The target is a putative pterin-4-alpha-carbinolamine dehydratase from Pseudomonadota.

Target sequence: MDDTRLKPEELNDALTAREGWALAEDETAITRDFKFADFREAFAFMSECALAAERLDHHPSWNNVYNRVGVSLTTHSSGGVSARDIEMSKIMDAAARRYGI

Starting antibody Fv, with heavy chain (HC) and light chain (LC) each numbered sequentially: VH: QVQLQESGPGLVKPSETLSLTCTVSGYIMNKSFYYGWIRQPPGKGLEWIGSINVKGNSNYNPSLKTRVTISVDTSKNQFSLKLSSVTAADTAVYYCAREFRRRSFFGGSISNRVSIWGQGTMVTVSS VL: QSALTQPPSASGSPGQSVTISCTGTSSDIGDGYAVSWYQQHPGKAPKLMIYEDDKRRSGVPDRFSGSKSGNTASLTVSGLQAEDEADYYCSSLDSNGNVVFGGGTKLTVL

Backbone model:
């Protein structure tokens, strides 16, 4: 799995395809906040994503309060955003679609 | 590494249009940020003029709104300011800026911060 | 005109603490919008010091601190040093998505 930091053009192209995701201010991570109907949905989403993160061996930095899940994806060894972060973002977007998000 | 540089005429005649361009280098303009203009008359405070994102959504200072247009050209990695019908009151240092706007994860707070500023360019309005 | 109110000046002796206030309205700070603080030395562009009410930008000494209560934000500079002599501006968004600045405070180190 390639952990190489995406070049600026590659990152911009990937983010254009990921409507809900944005760069962190220092451009070293991509972030998205998810809002669900209640805690049950937020926890179910996190549980599905946690299993996928374990399979990908790439784990998000994230927070949950009640119905909200804030996510940050980065590849520490690259010092920024790699293809692994983009792959995880796709998985998280797919999991959120179950709840209409 | 990321740099913003203002360019444009330093002298503008009254009633004409002030026009400035900000060139972004070391970075490709993208949807995650706002790009804005802030001015400072000599010896006075900072005044936000307006901001725009790469989708073309803009906000303008209500006191200037009828005279201001901010535009973005992603193909040139630039954004611009036009201020029409200028007077001596428009004499100021003009800064371009990259704004980071964030909704708090917990939904309680919305923030903006400007960590990247141009060096500023003085524009004088004089006959 | 500015929507955020700051005292026009503040002063303190080296080693002392000074607090600069920033009072907003019900449509900006009072509506929960976060405050940023900028330092500006003469002839230079403003420099972000504090964001999201109380977070220091990387590289800013911890003697700079921010807080907010109700519609008033505060910047406290402790252990004053000569280089702290500058103009200080607060800023927030308002409910219309407009950026508002305070009028600025000239901090003098005596």
């Amino acid at each position: 799995m390639d952990d190489t930091r995406l070049k600026p053009e590659e990152l911009n192209d990937a983010l254009t395809a990921r409507e809900g995701w944005a760069l962190a201010e220092d451009e070293t991570a991509i972030t998205r906040d998810f809002k669900f109907a209640d805690f049950r949905e937020a926890f179910a989403f996190m549980s599905e994503c946690a299993l996928a993160a374990e399979r990908l061996d790439h784990h998000p930095s994230w927070n949950n309060v009640y119905n909200r899940v804030g996510v940050s994806l980065t590849t520490h060894s690259s010092g920024g955003v790699s293809a692994r972060d983009i792959e995880m973002s796709k998985i998280m977007d797919a999991a959120a679609r179950r709840y209409g998000i | 590494q990321v740099q913003l540089q203002e360019s444009g005429p330093g002298l503008v005649k009254p009633s004409e249009t002030l026009s400035l361009t900000c060139t972004v280098s070391g970075y490709i303009m993208n949807k995650s940020f706002y790009y804005g203009w802030i001015r400072q008359p000599p010896g006075k405070g900072l005044e936000w003029i307006g901001s725009i994102n790469v989708k073309g959504n803009s906000n303008y200072n209500p006191s200037l709104k009828t005279r201001v247009t901010i535009s973005v050209d992603t193909s040139k990695n630039q954004f611009s300011l036009k201020l029409s019908s200028v007077t001596a009151a428009d004499t100021a240092v003009y800064y371009c800026a990259r704004e980071f706007r964030r909704r708090s994860f917990f939904g309680g707070s919305i923030s903006n911060r400007v960590s990247i500023w141009g060096q500023g360019t003085m524009v004088t309005v004089s006959s | 005109q500015s929507a955020l109110t700051q005292p026009p000046s503040a002063s303190g002796s080296p080693g002392q603490s000074v607090t600069i206030s920033c009072t907003g309205t019900s449509s900006d700070i009072g509506d929960g919008y976060a405050v940023s603080w900028y330092q500006q030395h003469p002839g230079k562009a403003p420099k972000l010091m504090i964001y999201e009410d109380d977070k220091r930008r990387s590289g800013v000494p911890d003697r700079f601190s921010g807080s907010k209560s109700g519609n008033t934000a505060s910047l406290t500079v402790s252990g004053l040093q000569a280089e702290d002599e500058a103009d200080y501006y607060c800023s927030s968004l308002d409910s219309n998505g407009n950026v508002v600045f305070g009028g600025g405070t000239k901090l003098t180190v005596l």

Every structure and binding effect described here is a computer prediction, not a measurement.

Problem: In round 1, what does HC S32R do to the starting design?

Solution: It is predicted to be strongly deleterious. This CDR-H1 serine sits against target A22 and L23 and hydrogen-bonds to the L23 backbone. With arginine, the antibody can no longer be placed reliably on the target, probably because a long, charged side chain cannot fit so close to the target's main chain.

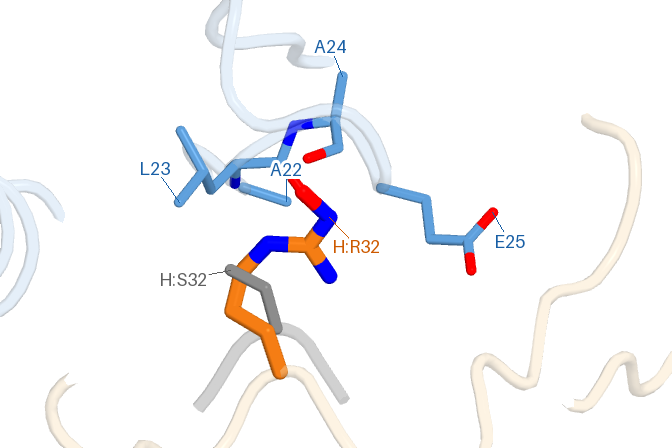
HC S32R near target A22, L23, A24 and E25, with the old side chain in gray, the new one in orange and target residues in blue. Only one of the repeated predictions is pictured each time, with dashes for its possible hydrogen bonds; the description keeps to bonds found in a majority of the models.

Problem: How does HC F100H/R113S, in CDR-H3, fare in round 2?

Solution: The pair is predicted to be neutral, so the starting design remains the current lead. Histidine keeps the phenylalanine's packing against target A24 and E25 and adds hydrogen bonds to the backbone of L23 and E25. Serine, meanwhile, gives up the arginine's salt bridge to target E25, and HC R98 loses its hydrogen bond to that residue's backbone. Gains and losses may simply cancel.

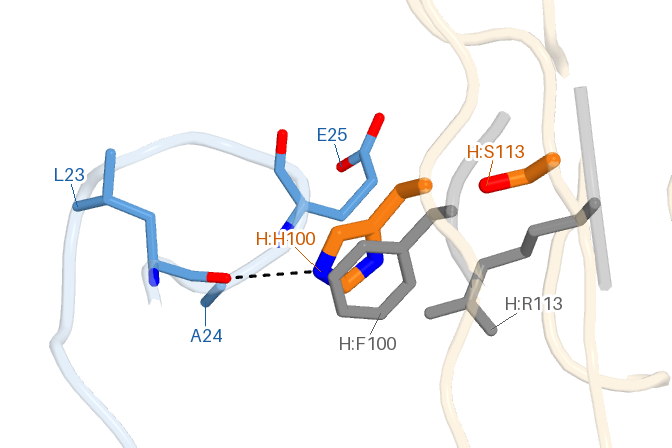
HC F100H/R113S beside target L23, A24 and E25.

Problem: Round 3 tries HC R98S. What happens?

Solution: The modelled interaction gets much weaker. HC R98, at the base of CDR-H3, forms a salt bridge with target E27 and a hydrogen bond to the E25 backbone. The serine variant has no trustworthy binding mode, which suggests that this acidic loop calls for arginine's reach and positive charge.

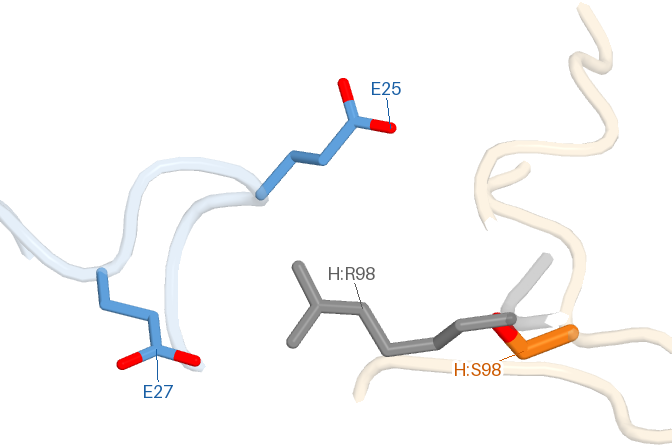
HC R98S with target E25 and E27.

Problem: What is the effect of HC K31S/G107P in round 4?

Solution: It is predicted to diminish binding sharply. HC K31 in CDR-H1 lies against target L15 and donates hydrogen bonds to the backbone of L15, R18, E19 and W21, while HC G107 in CDR-H3 only grazes target R68. The variant yields no dependable complex. Serine may be too short to replace lysine, or proline may distort CDR-H3, and this round cannot separate the two.

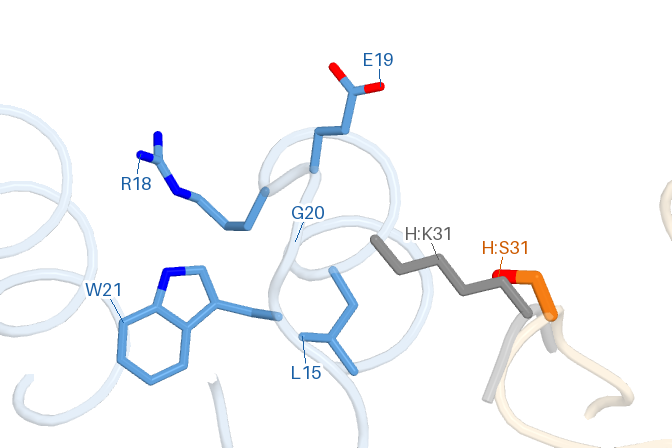
HC K31S near target L15, R18, E19, G20 and W21.

Problem: Round 5 combines HC K31Y/F105L. How does it compare with the current lead?

Solution: It underperforms in silico. Tyrosine removes the lysine's charged amino group, and leucine replaces a CDR-H3 ring that rests on target N63 to V65 and R68 to G70. The variant's placement is too uncertain to read new contacts from, and either substitution could be responsible.

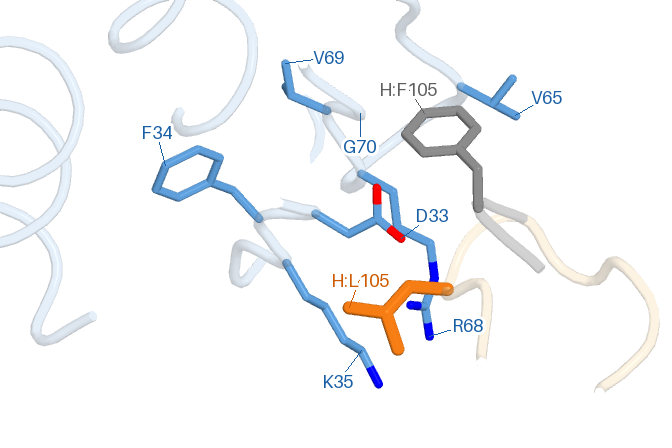
HC F105L, with the variant laid onto the earlier design's pose, near target D33, K35, V65, R68 and V69.

Problem: What does the larger ring of HC F105W do in round 6?

Solution: The modelled interaction stays about the same, and the substitution is not kept. Tryptophan retains the packing on target R68, V69 and G70, and picks up D33 while leaving N63 to V65. Elsewhere, HC K31 stops packing against target L15. These strands appear to accept extra bulk without rewarding it.

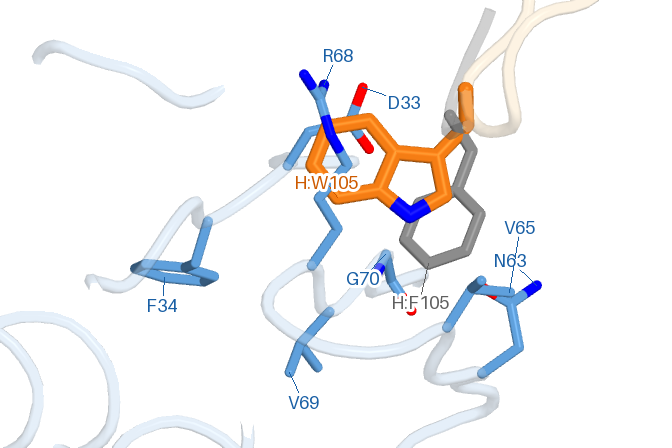
HC F105W among target D33, N63, V65, R68, V69 and G70.

Problem: In round 7, how does HC K31F behave on its own?

Solution: This variant is predicted to bind far more weakly, and it finds no convincing position on the target. A phenyl ring cannot donate the hydrogen bonds that lysine offers the target backbone around L15 to W21. Serine, tyrosine and phenylalanine have now all appeared here in poorer designs, consistent with a preference for a long, flexible, charged side chain.

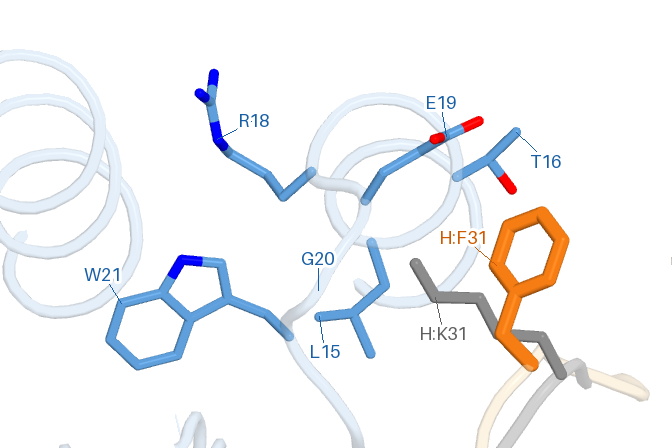
HC K31F beside target L15, T16, R18, E19 and W21.

Problem: Round 8 changes both CDR-H1 and CDR-H3 with HC N30M/F106V. What follows?

Solution: The pair is predicted to boost binding and becomes the current lead. Asparagine only brushes target N12 and L23, whereas methionine packs against both and reaches L11. Valine gives up the phenylalanine's contact with target V65 and has no stable partner.

The rest of CDR-H1 adjusts too. HC Y27 now meets target P8, and the backbones of HC M29 and K31 hydrogen-bond to target N12, while K31 releases target R18, E19 and W21. A flexible, nonpolar side chain settling against leucines is a plausible source of the gain, although the two substitutions are not tested apart.

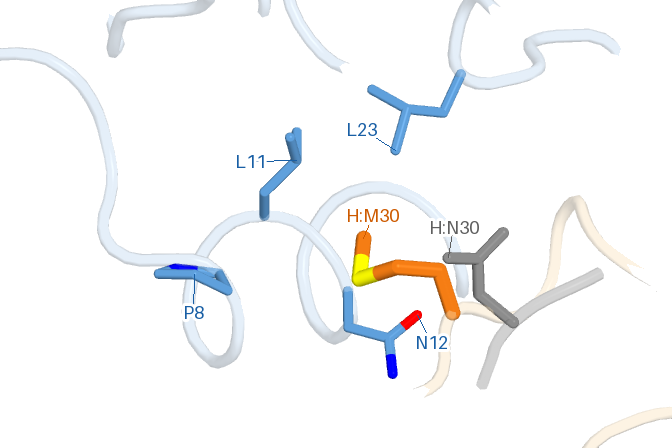
HC N30M with target P8, L11, N12 and L23.

Problem: What comes of HC R102K in round 9?

Solution: It is predicted to be neutral, and arginine stays. Neither side chain holds a persistent contact with the target in this comparison, and the swap preserves the positive charge, so there seems to be little for it to alter.

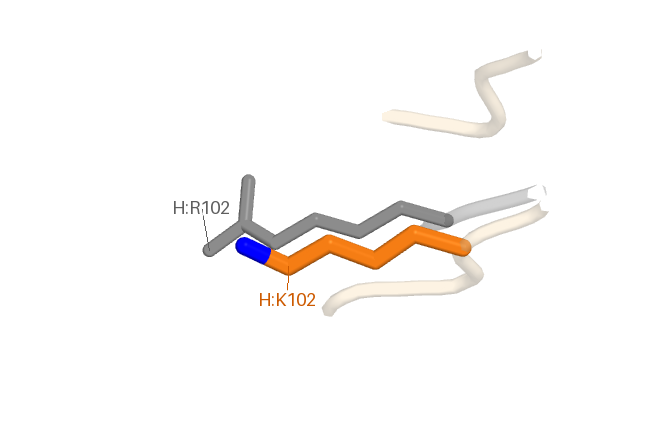
HC R102K, with no target residue close enough to be drawn.

Problem: How does the current lead respond to HC F105L/G107Y in round 10?

Solution: The modelled interaction gets stronger, and both substitutions are carried forward. Going into this round, HC F105 lies against target D33, R68 and V69, with a backbone hydrogen bond to R68. Leucine keeps that bond and the D33 packing and adds a backbone hydrogen bond to D33. Next door, HC V106 gains its own backbone bond to target D33 and packs against V69. The tyrosine, replacing a glycine with no stable contact, just skims target N63.

The pair may help the main chain of CDR-H3 settle against the target's strands. HC F105L also appears in the poorer design of round 5, with a different partner and background, which shows why a paired result is no verdict on either member.

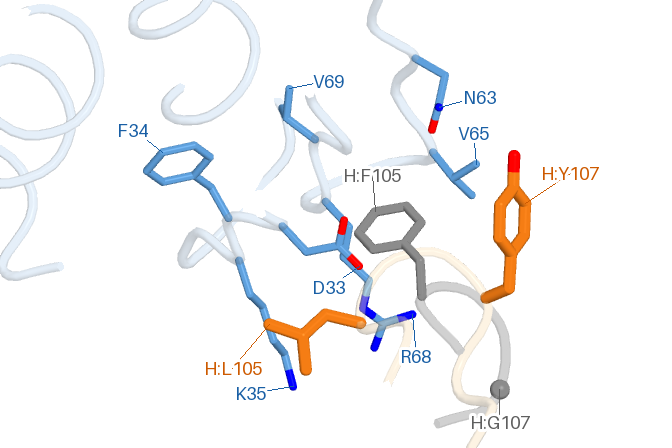
HC F105L/G107Y near target D33, N63, V65, R68 and V69.

Problem: Round 11 exchanges two rings for leucines, HC F33L/F100L. What is the result?

Solution: The combination is predicted to be highly deleterious. HC F33 rests on target L23 and E25, and HC F100 on A24 and E25, so together they cover the same short loop. With leucines, no reliable complex emerges. Broad, flat rings may fit this surface better than branched side chains do, though the loss cannot be assigned to one position.

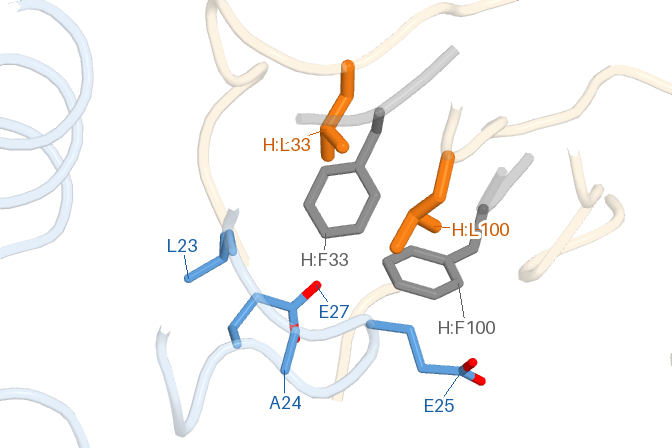
HC F33L/F100L beside target L23, A24, E25 and E27.

Problem: What about HC S32N/F100E in round 12?

Solution: It underperforms by a wide margin in silico, leaving the binding geometry unresolved. Asparagine may crowd the spot where serine bonds to the target L23 backbone, as suspected for arginine. Glutamate removes the ring that covers target A24 and E25 and would bring a negative charge near E25. Either could account for the drop.

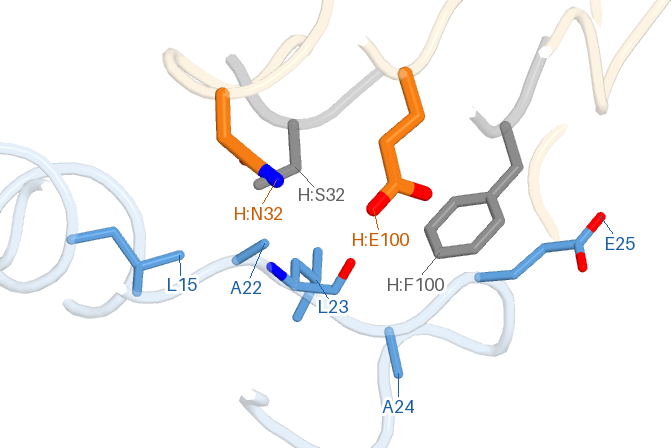
HC S32N/F100E with target L15, A22, L23, A24 and E25.

Problem: Round 13 makes one substitution in CDR-H3, HC S111N. How does it do?

Solution: It is predicted to be beneficial, and the variant becomes the current lead. Neither serine nor asparagine makes lasting contact with the target, so the contacts do not explain the gain. An effect on the loop's shape is possible, but that is conjecture.

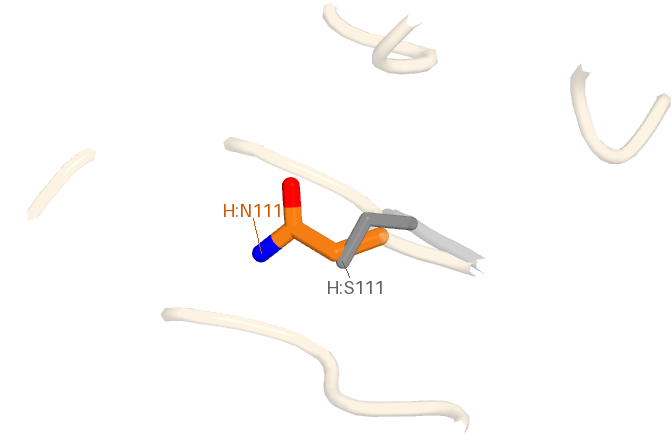
HC S111N, with no target residue near enough to show.

Problem: In round 14, what does HC M30N/R113S do?

Solution: The variant is predicted to bind more weakly and is set aside. Restoring asparagine trades methionine's packing on target L11, N12 and L23 for glancing contact with N12 and L23. HC K31 regains bonds to the target R18 and E19 backbone but loses N12 and T16, and HC Y27 leaves target P8. Serine at HC 113 again removes the salt bridge to target E25. The partial reversal of round 8 supports a role for methionine, but the missing salt bridge may also matter.

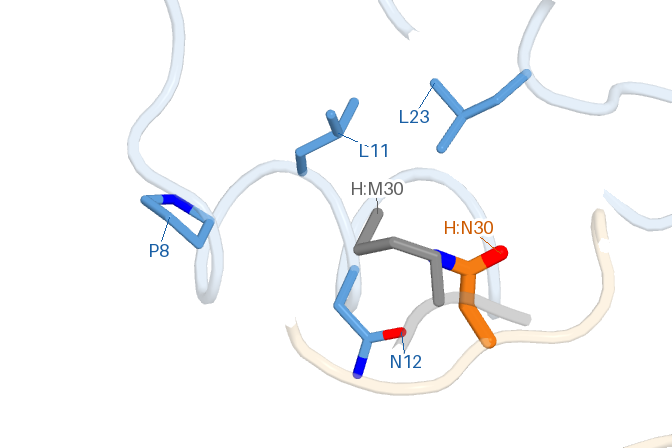
HC M30N near target P8, L11, N12 and L23.

Problem: How does HC Y27F/F100L compare with the current lead in round 15?

Solution: It is predicted to diminish binding greatly. Phenylalanine at HC 27 keeps the tyrosine's contacts with target P8, L23 and E27, while leucine at HC 100 holds on to target E25 but loses A24. Backbone hydrogen bonds from HC K31 to target N12 and from HC V106 to target R68 also disappear. HC F100L is the likelier cause, since every variant lacking a ring there fares badly and the histidine variant does not. Still, that position is never changed alone, and the tyrosine's hydroxyl could contribute.

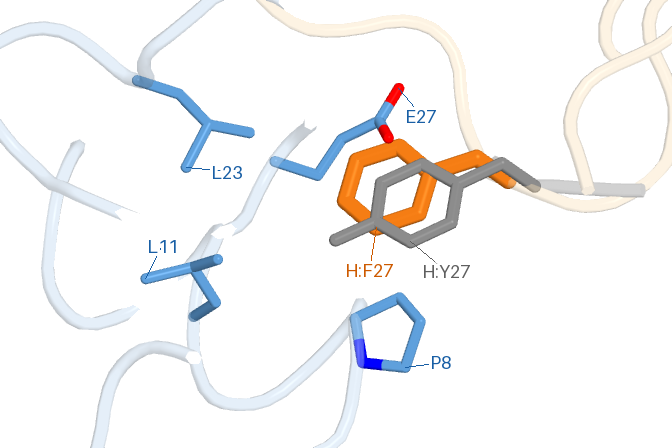
HC Y27F with target P8, L11, L23 and E27.

The best design overall is the lead from round 13, carrying HC N30M/F105L/F106V/G107Y/S111N and an unchanged LC. It far outperforms the starting design in silico, and its interface is modelled with confidence.

Final sequence: VH: QVQLQESGPGLVKPSETLSLTCTVSGYIMMKSFYYGWIRQPPGKGLEWIGSINVKGNSNYNPSLKTRVTISVDTSKNQFSLKLSSVTAADTAVYYCAREFRRRSLVYGSINNRVSIWGQGTMVTVSS VL: QSALTQPPSASGSPGQSVTISCTGTSSDIGDGYAVSWYQQHPGKAPKLMIYEDDKRRSGVPDRFSGSKSGNTASLTVSGLQAEDEADYYCSSLDSNGNVVFGGGTKLTVL

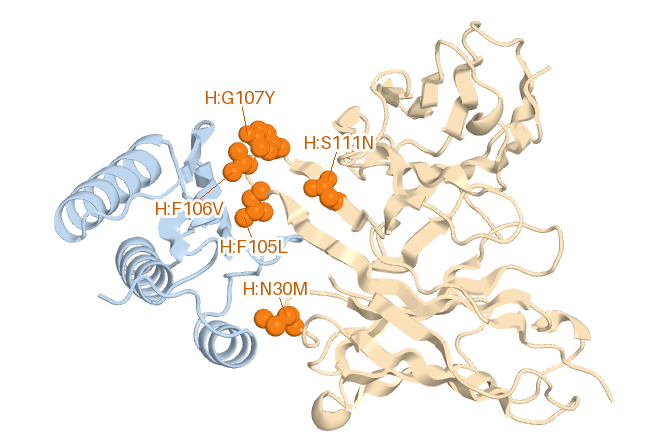
The whole final complex, with the target in pale blue, the binder in pale orange and side chains that differ from the start as orange spheres.

So what does this target want from a binder? The predictions favor an interface built from CDR-H1 and CDR-H3 around the target loop from A22 to E27. That means a small hydrogen-bonding serine at HC 32, aromatic rings at HC 33 and 100, and arginine at HC 98 to pair with target E27. HC R113 and S115 add polar contacts to target E25, although the case for R113 is less clear than for R98.

On the target helix, the models favor HC Y27 and I28 against P8, a nonpolar methionine at HC 30 reaching L11, and lysine at HC 31, with the CDR-H1 backbone bonding to N12. On the strands, they favor backbone hydrogen bonds to target D33 and R68, seen with leucine, valine and tyrosine together at HC 105 to 107. Asparagine is preferred at HC 111 for reasons that remain unclear.

The predictions argue against enlarging HC 32, replacing HC K31 or R98, and putting an aliphatic or acidic side chain at HC 100, though that last warning rests on paired substitutions.